# Side-chain changes in a minibinder for an NADPH-dependent FMN reductase

The target, an NADPH-dependent FMN reductase from Bacillaceae: MRQIVILSGSPSEHSRSDRALDQLKEIAMDQGYNVQFFSVRDVSPEALFYTRFNDPEVVTIGDALRAADGVIIGSPVYKASYTGVFKALIDLLPEDILKGTPVLPIMVGGSSKHLLAIEFALKPLLATLKAELLQGVYILDTQIDKIKTPAIQDAVLMNRIQDQIKQLTIAIEKKCAYEAKDTIS

The starting design, a 94-residue minibinder: HITDEEFIQMIENVTAEEIQAILRKFLGVNVTLEQAEAVAKVVKGSRIREKIKESARVFLQSAKNEGEKEKIRSEVLQALAQLALKVYQQLQAQ

Predicted structure:
Amino acid sequence: MRQIVILSGSPSEHSRSDRALDQLKEIAMDQGYNVQFFSVRDVSPEALFYTRFNDPEVVTIGDALRAADGVIIGSPVYKASYTGVFKALIDLLPEDILKGTPVLPIMVGGSSKHLLAIEFALKPLLATLKAELLQGVYILDTQIDKIKTPAIQDAVLMNRIQDQIKQLTIAIEKKCAYEAKDTIS
Amino acid sequence: HITDEEFIQMIENVTAEEIQAILRKFLGVNVTLEQAEAVAKVVKGSRIREKIKESARVFLQSAKNEGEKEKIRSEVLQALAQLALKVYQQLQAQ
Repeated sequence: MRQIVILSGSPSEHSRSDRALDQLKEIAMDQGYNVQFFSVRDVSPEALFYTRFNDPEVVTIGDALRAADGVIIGSPVYKASYTGVFKALIDLLPEDILKGTPVLPIMVGGSSKHLLAIEFALKPLLATLKAELLQGVYILDTQIDKIKTPAIQDAVLMNRIQDQIKQLTIAIEKKCAYEAKDTIS
Repeated sequence: HITDEEFIQMIENVTAEEIQAILRKFLGVNVTLEQAEAVAKVVKGSRIREKIKESARVFLQSAKNEGEKEKIRSEVLQALAQLALKVYQQLQAQ
């Protein structure tokens, strides 16, 4: 059974970025994946601030990421970049934690002028972790409803999100088929 | 007024003159037309330009009125200018 891990870089509960990631979780589950959802909020502030590499939750997240068949990573845009707390968590993870893993990057921002934050900040960081990166999606805050379900109702955006999840599932199945051949044969 | 598709086609087929103009307007960077031509060539072949184009299409289609579209177009051109500047700097560094 295929496993997807979602990692949220949002320090805020009930953020628009988390609502978008929850919807991506539902889409992936509807396609037969097991999905684990982790957040920077799952890790104690002390572990993040004082760089506690052996914190049990940091270890749990790292183990889940290494075992995942695919990963979805989302962050709100802070200062044209991912959040500082997300970077603090990433700093505690092994440098090859995403090696060979298909990764779908997601960013949520208040302005379309930061649409390149995904290309110029998030993707370069994930590449240092050896991720096999998909295109990803930059979402405007105004495209995510704070209350209604589903949180994203724009059909054009939903088609793009569904296409990106389809590309993620294709990459997962291709990777898993390749690994099965190498292990068995 | 420029239509959504006309704006998308401008990003698709961005000219040296347009590169020169957006660098000056948004970033205060002056380049020669010859430099802008080299930048435009790299930008047009860039996957990042494709992503700007695709994102712009989604943003414009989601906009509620022409005022929002004008804001989106300006912000997308700022993103295109940032790409152009990065390309320009890379070409100068060889």

The site on the target combines nonpolar side chains (Leu115, Leu116, Phe120, Tyr138, Leu140, Val156, Leu157) with a polar loop (Ser111, Ser112, Lys113) and other polar residues, including Glu119, Gln135, Gln143 and Asp154. The binder meets it with helices 4 and 5.

All structures and binding outcomes here are computed predictions, with nothing measured in the laboratory. Each step alters the template, meaning the best design so far, and is compared with it.

## Step 1: Ile52Met

Ile52, on binder helix 4, rests against target Leu116. With methionine in its place, the design ranks about the same, and the starting design remains the template. Met52 touches the same leucine, suggesting that either nonpolar side chain can serve.

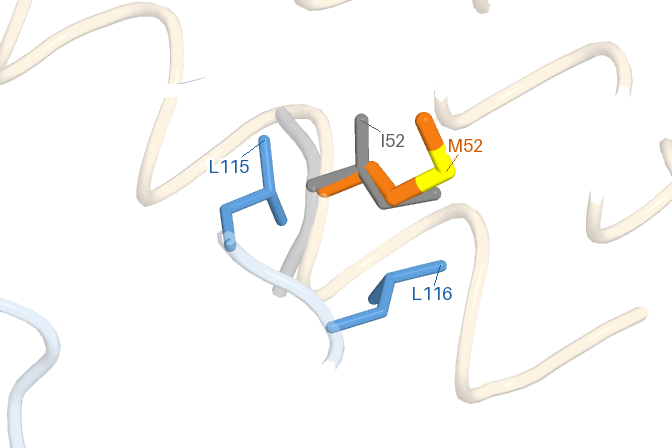
Ile52Met beside target Leu115 and Leu116, with the old side chain gray, the new one orange and the target residues blue. The close-ups each come from a single predicted structure, whose polar contacts are dashed; the description keeps to bonds found in a majority of the models.

## Step 2: Ser62Thr

Ser62, on helix 4, hydrogen bonds to target Gln143 and Asp154. Threonine adds a methyl group. Computed binding is essentially unchanged, and serine stays. Thr62 touches both partners without hydrogen bonding to them, so packing may compensate for the lost bonds.

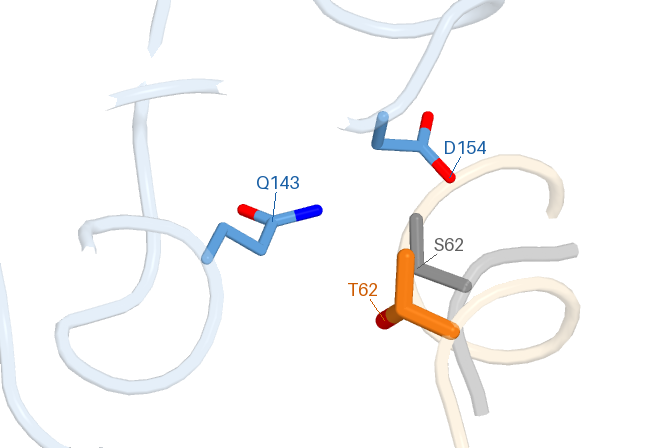
Ser62Thr with target Gln143 and Asp154.

## Step 3: Ile52Val/Glu75Ala

Both changes shorten a side chain. Ile52 contacts target Leu116, while Glu75, on helix 5, hydrogen bonds to target Ser111 and Ser112 and lies against Lys113. The variant ranks worse and has no reliably predicted binding arrangement. Alanine cannot make glutamate's hydrogen bonds, a plausible cause, though valine may contribute.

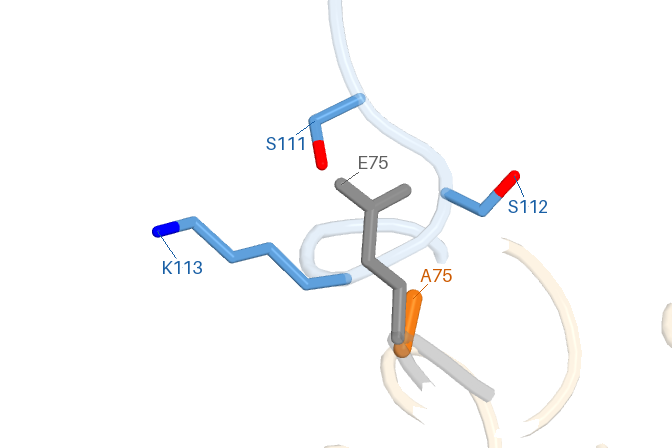
Glu75Ala at target Ser111, Ser112 and Lys113.

## Step 4: Glu75Leu/Ala79Ile

Leucine replaces the loop-binding Glu75, and isoleucine replaces Ala79, which sits a turn along helix 5 against target Leu115 and Leu116. Computed binding goes down, and the binder's placement is uncertain. Lost hydrogen bonds at 75 or crowding at 79 could be responsible.

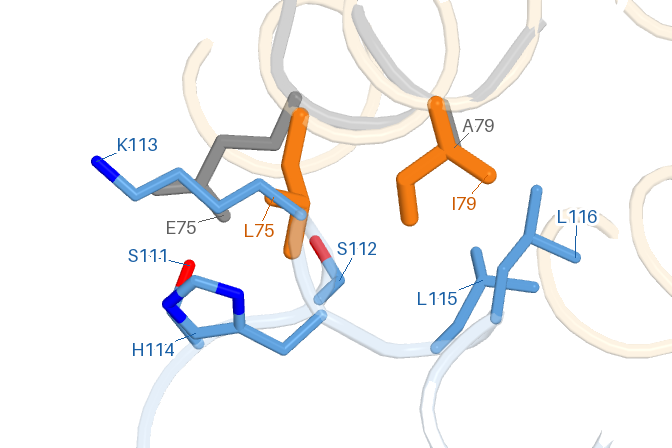
Glu75Leu/Ala79Ile, overlaid on the template's pose, beside target residues Ser111 through Leu116.

## Step 5: Ala79Glu

Here Ala79 alone changes, trading the methyl group that meets target Leu115 and Leu116 for an acidic side chain. The design ranks worse. Its contacts cannot be assigned with confidence, but a longer, charged group probably fits poorly against leucines, which cannot replace the water it gives up.

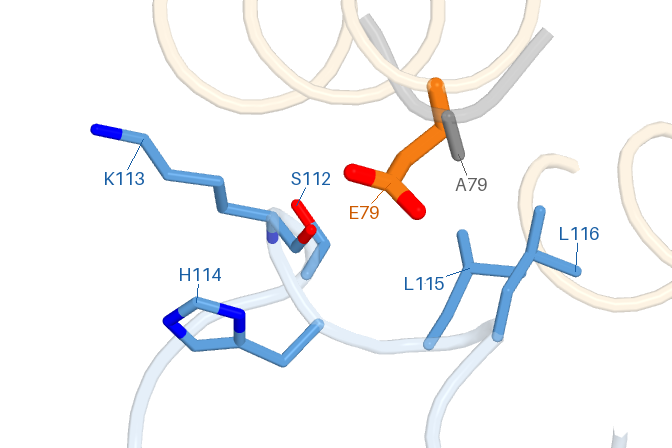
Ala79Glu near target Lys113, Leu115 and Leu116.

## Step 6: Glu75His/Leu83Val

Histidine takes the place of Glu75 at the target's serines, and valine that of Leu83, a helix 5 residue that grazes target Leu116 and Phe120. Computed binding goes down, with no dependable model of the complex. Histidine lacks glutamate's negative charge, but its effect cannot be separated from valine's.

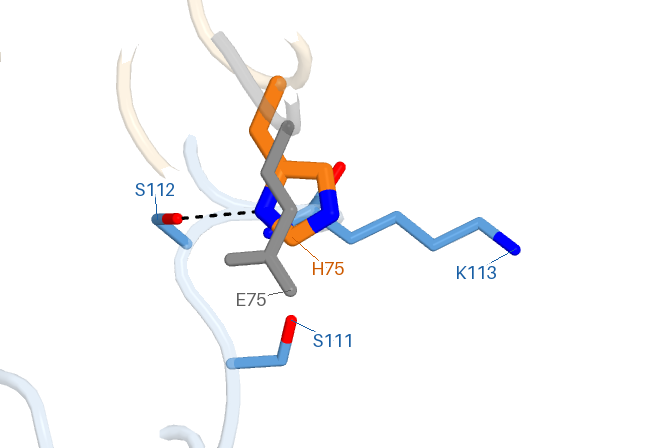
Glu75His facing target Ser111, Ser112 and Lys113.

## Step 7: Lys51Ile

Lys51, on helix 4, forms a salt bridge with target Glu119 and a hydrogen bond to the backbone of Gln135. It also lies near the target's positively charged Lys123. With isoleucine here, computed binding goes up sharply, and the variant becomes the template.

Ile51 touches Glu119 and Gln135, as lysine did, without the polar bonds. Relief of repulsion from Lys123 may outweigh their loss. A salt bridge need not be a net benefit when its charges must shed water or approach a like charge.

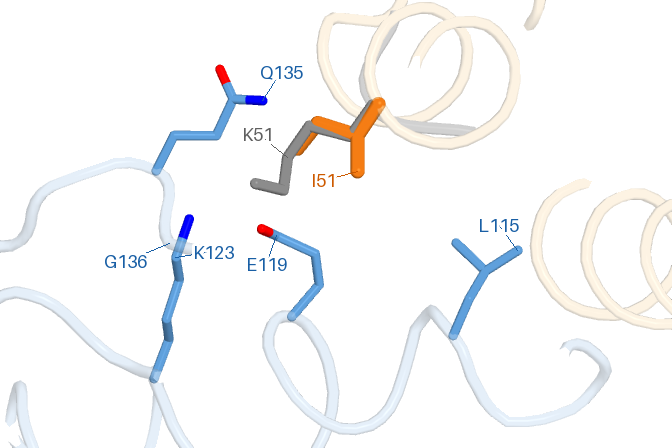
Lys51Ile among target Glu119, Lys123 and Gln135.

## Step 8: Phe59Ala/Val76Phe

This pair removes an aromatic ring from helix 4 and adds one to helix 5. Phe59 nestles among target Ser112, Leu115, Tyr138 and Leu140, whereas Val76 only brushes Ser112 and Leu115. The variant ranks far worse than the Ile51 template and cannot be placed reliably. A cavity at 59, crowding at 76, or both could explain this.

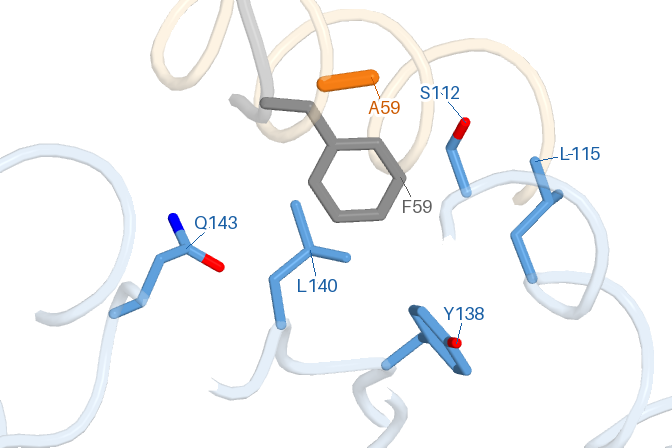
Phe59Ala with target Ser112, Leu115, Tyr138 and Leu140.

## Step 9: Glu75Asp

Glu75 hydrogen bonds to target Ser111 and to Ser112, including its backbone. Aspartate offers the same charge on a shorter arm. Computed binding goes down. Asp75 bonds to Ser112 and the backbone of Lys113 but loses Ser111, which suggests that reach matters.

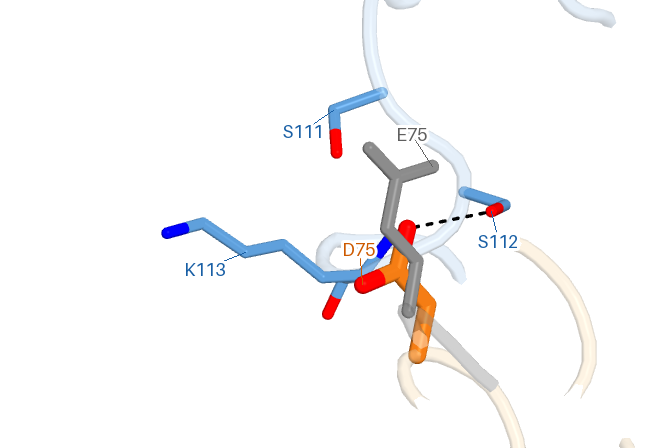
Glu75Asp beside target Ser111, Ser112 and Lys113.

## Step 10: Ala79Trp/Lys86Trp

Tryptophans replace two helix 5 residues: Ala79, next to target Leu115 and Leu116, and Lys86, which leans on target Phe120. The result ranks far worse, and no trustworthy complex emerges. The large ring system may not fit the space that alanine occupies, although Trp86 could also be at fault.

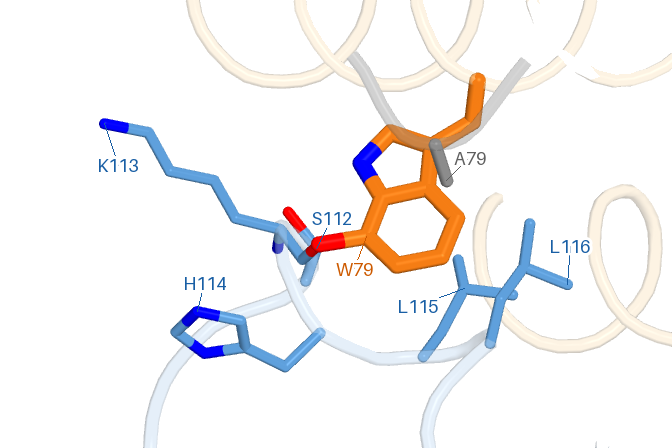
Ala79Trp alongside target residues Ser112 through Leu116.

## Step 11: Val58Leu/Ser62Lys

On helix 4, Val58 contacts target Val156 and Leu157, and Ser62 hydrogen bonds to target Gln143 and Asp154. When both are enlarged, computed binding goes down steeply. The new geometry is uncertain. Lysine could in principle pair with Asp154, but this region may lack room for one or both larger side chains.

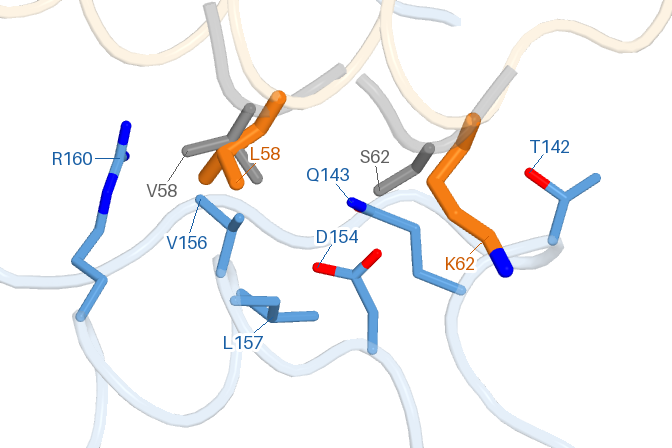
Val58Leu/Ser62Lys near target Gln143, Asp154, Val156 and Leu157.

## Step 12: Glu75Gln

Glutamine matches the length of Glu75, which spans target Ser111, Ser112 and Lys113, but is neutral. The variant ranks far worse. Gln75 keeps the hydrogen bonds to the serines, so the contacts alone explain little. The likely difference is charge, since a carboxylate accepts stronger hydrogen bonds and can attract the nearby Lys113.

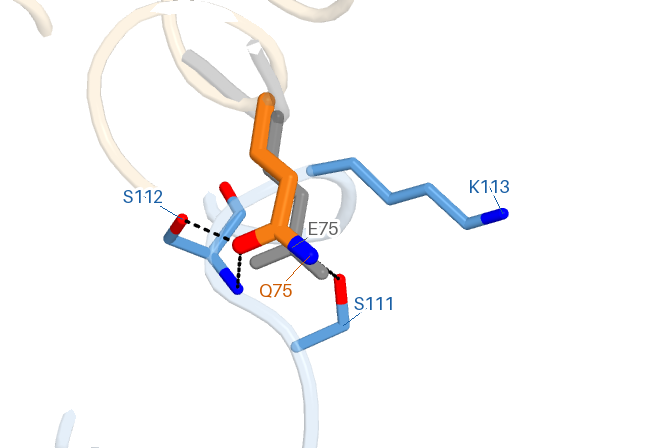
Glu75Gln against target Ser111, Ser112 and Lys113.

## Step 13: Ile51His/Phe59Met

Histidine replaces Ile51, beside target Glu119 and Gln135, and methionine replaces Phe59 at the patch around target Tyr138. Computed binding goes down.

His51 hydrogen bonds to the backbone of target Leu115 and touches Ile118 and Glu119, while Met59 keeps the ring's partners. A flexible chain may fill that space less well, or position 51 may prefer a nonpolar group.

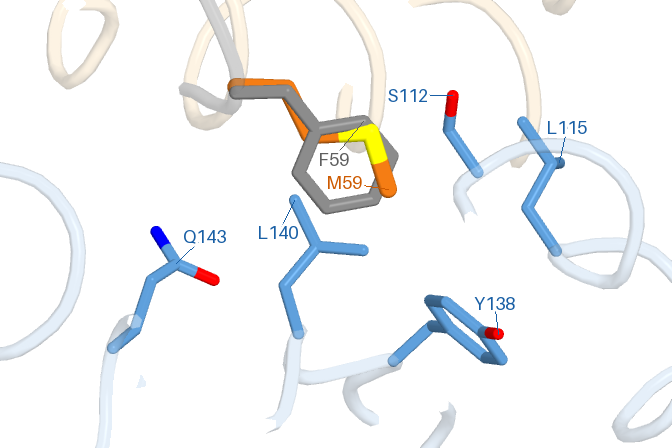
Phe59Met among target Ser112, Leu115, Tyr138 and Leu140.

## Step 14: Val76Phe

Val76, in marginal contact with target Ser112 and Leu115, now becomes phenylalanine with Phe59 left intact. The design ranks far worse and has no well-defined placement, possibly because the ring crowds the interface. This change alone could account for step 8, so that step does not establish the cost of Phe59Ala.

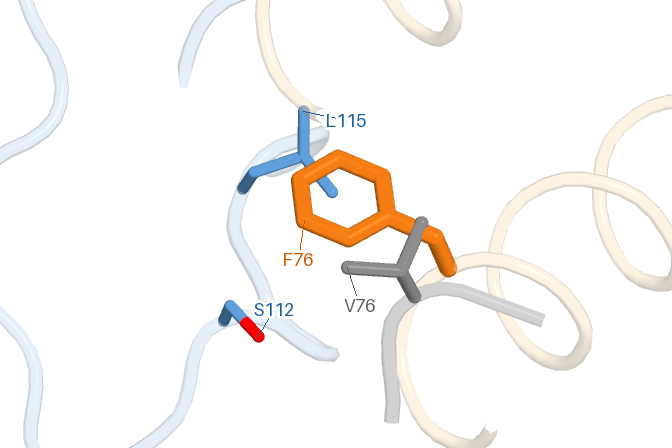
Val76Phe next to target Ser112 and Leu115.

## Step 15: Gln61Ser/Gln78Glu

Gln61, on helix 4, touches target Val156, and Gln78, on helix 5, touches target Lys113. With serine and glutamate respectively, the design ranks far better, and both changes join Ile51 in the template.

Ser61 keeps the Val156 contact and hydrogen bonds to target Asp154, while binder Ser62 trades its own bond to Asp154 for simple contact. Glu78 stays against Lys113, now with a complementary charge. Either change, or both, may supply the gain.

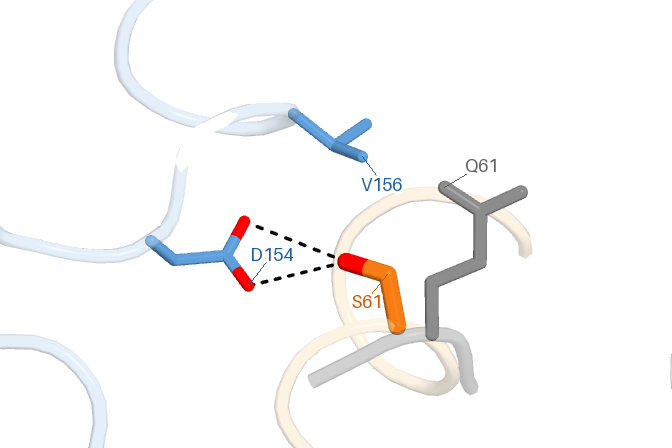
Gln61Ser with target Asp154 and Val156.

## Step 16: Arg47Glu

Arg47, on helix 4, hydrogen bonds to target Gln135. On reversing its charge, computed binding goes down. Glu47 makes no persistent contact with the target, so the lost bond is a likely cause.

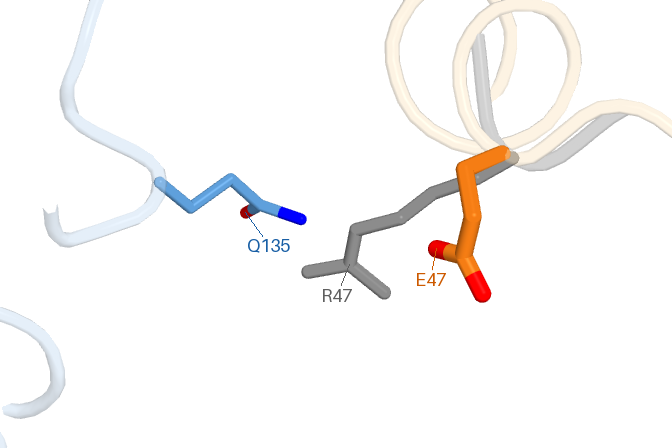
Arg47Glu and target Gln135.

## Step 17: Glu54Leu/Phe59Val

Leucine replaces Glu54, a helix 4 residue that also hydrogen bonds to target Gln135. Valine replaces Phe59 among target Ser112, Leu115, Tyr138 and Leu140. This variant ranks far worse.

Leu54 scarcely reaches target Gln135 and Arg160, and Val59 retains only Leu140. Binder Ser62 and Glu75 also lose hydrogen bonding, to Gln143 and Ser112 respectively. An underfilled patch and weakened polar contacts may both contribute.

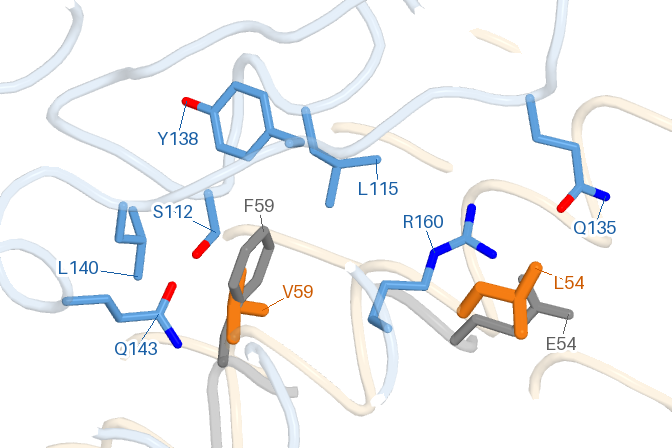
Glu54Leu/Phe59Val with target Leu115, Gln135, Tyr138, Leu140 and Arg160.

## Step 18: Leu83Tyr

Leu83 lies just within reach of target Leu116 and Phe120. With tyrosine here, computed binding goes up, and the change is kept. Tyr83 touches those residues just as lightly, so its own contacts do not explain the gain. A small adjustment of the interface may: binder Ile48 gains contact with target Glu119, and the Val58 backbone bonds to target Gln143, while Ile51 leaves Gln135.

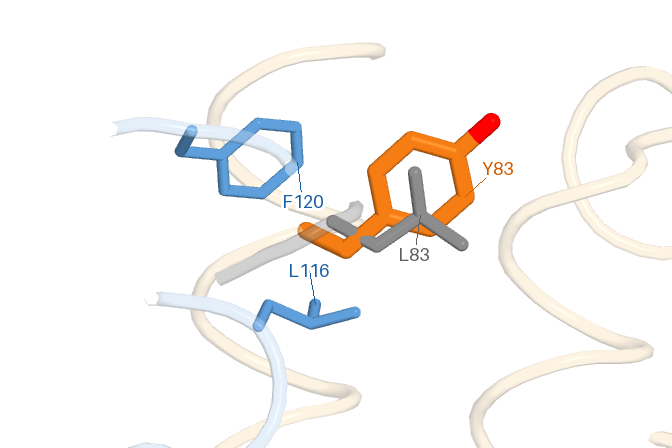
Leu83Tyr beside target Leu116 and Phe120.

## The resulting design: Lys51Ile/Gln61Ser/Gln78Glu/Leu83Tyr

The best design of the series: HITDEEFIQMIENVTAEEIQAILRKFLGVNVTLEQAEAVAKVVKGSRIREIIKESARVFLSSAKNEGEKEKIRSEVLEALAQYALKVYQQLQAQ

It ranks far better than the starting design, and its interface is predicted with confidence.

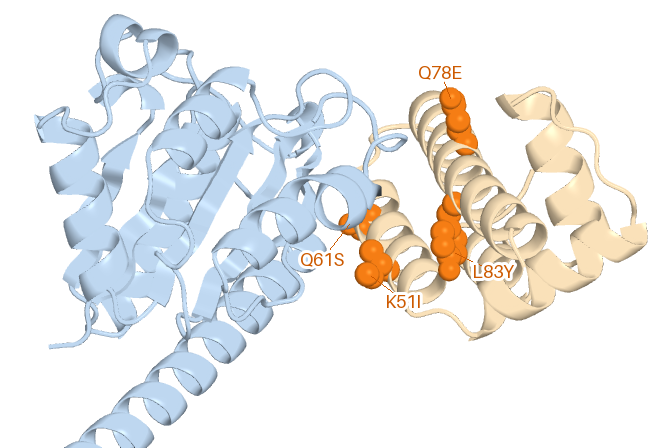
The whole final complex, with the target pale blue, the binder pale orange and the side chains changed by Lys51Ile/Gln61Ser/Gln78Glu/Leu83Tyr as orange spheres.

## What this target wants from a binder

The predictions favor a closely fitted nonpolar center. Binder Phe59 covers target Leu115, Tyr138 and Leu140, while Ile48 and Ile52 meet Leu116, Val58 meets Leu157, and Lys86 lies against Phe120. Methionine is tolerated at 52. At 51, near target Lys123, isoleucine is strongly preferred to lysine, and at 83 tyrosine is preferred to leucine.

Around that center, they favor polar groups of particular length and charge. Position 75 calls for glutamate at the target's Ser111–Lys113 loop, where neither aspartate nor glutamine matches it. Binder Arg47 and Glu54 bond to target Gln135, and a small hydroxyl side chain suits position 62 beside Gln143. Ser61 and Glu78, facing target Asp154 and Lys113, are favored as a pair.

The single changes also argue against phenylalanine at 76 and glutamate at 47 or 79. Replacing Phe59, placing bulky nonpolar groups at 79 or 86, and combining Leu58 with Lys62 look unfavorable too, though that evidence comes only from paired changes.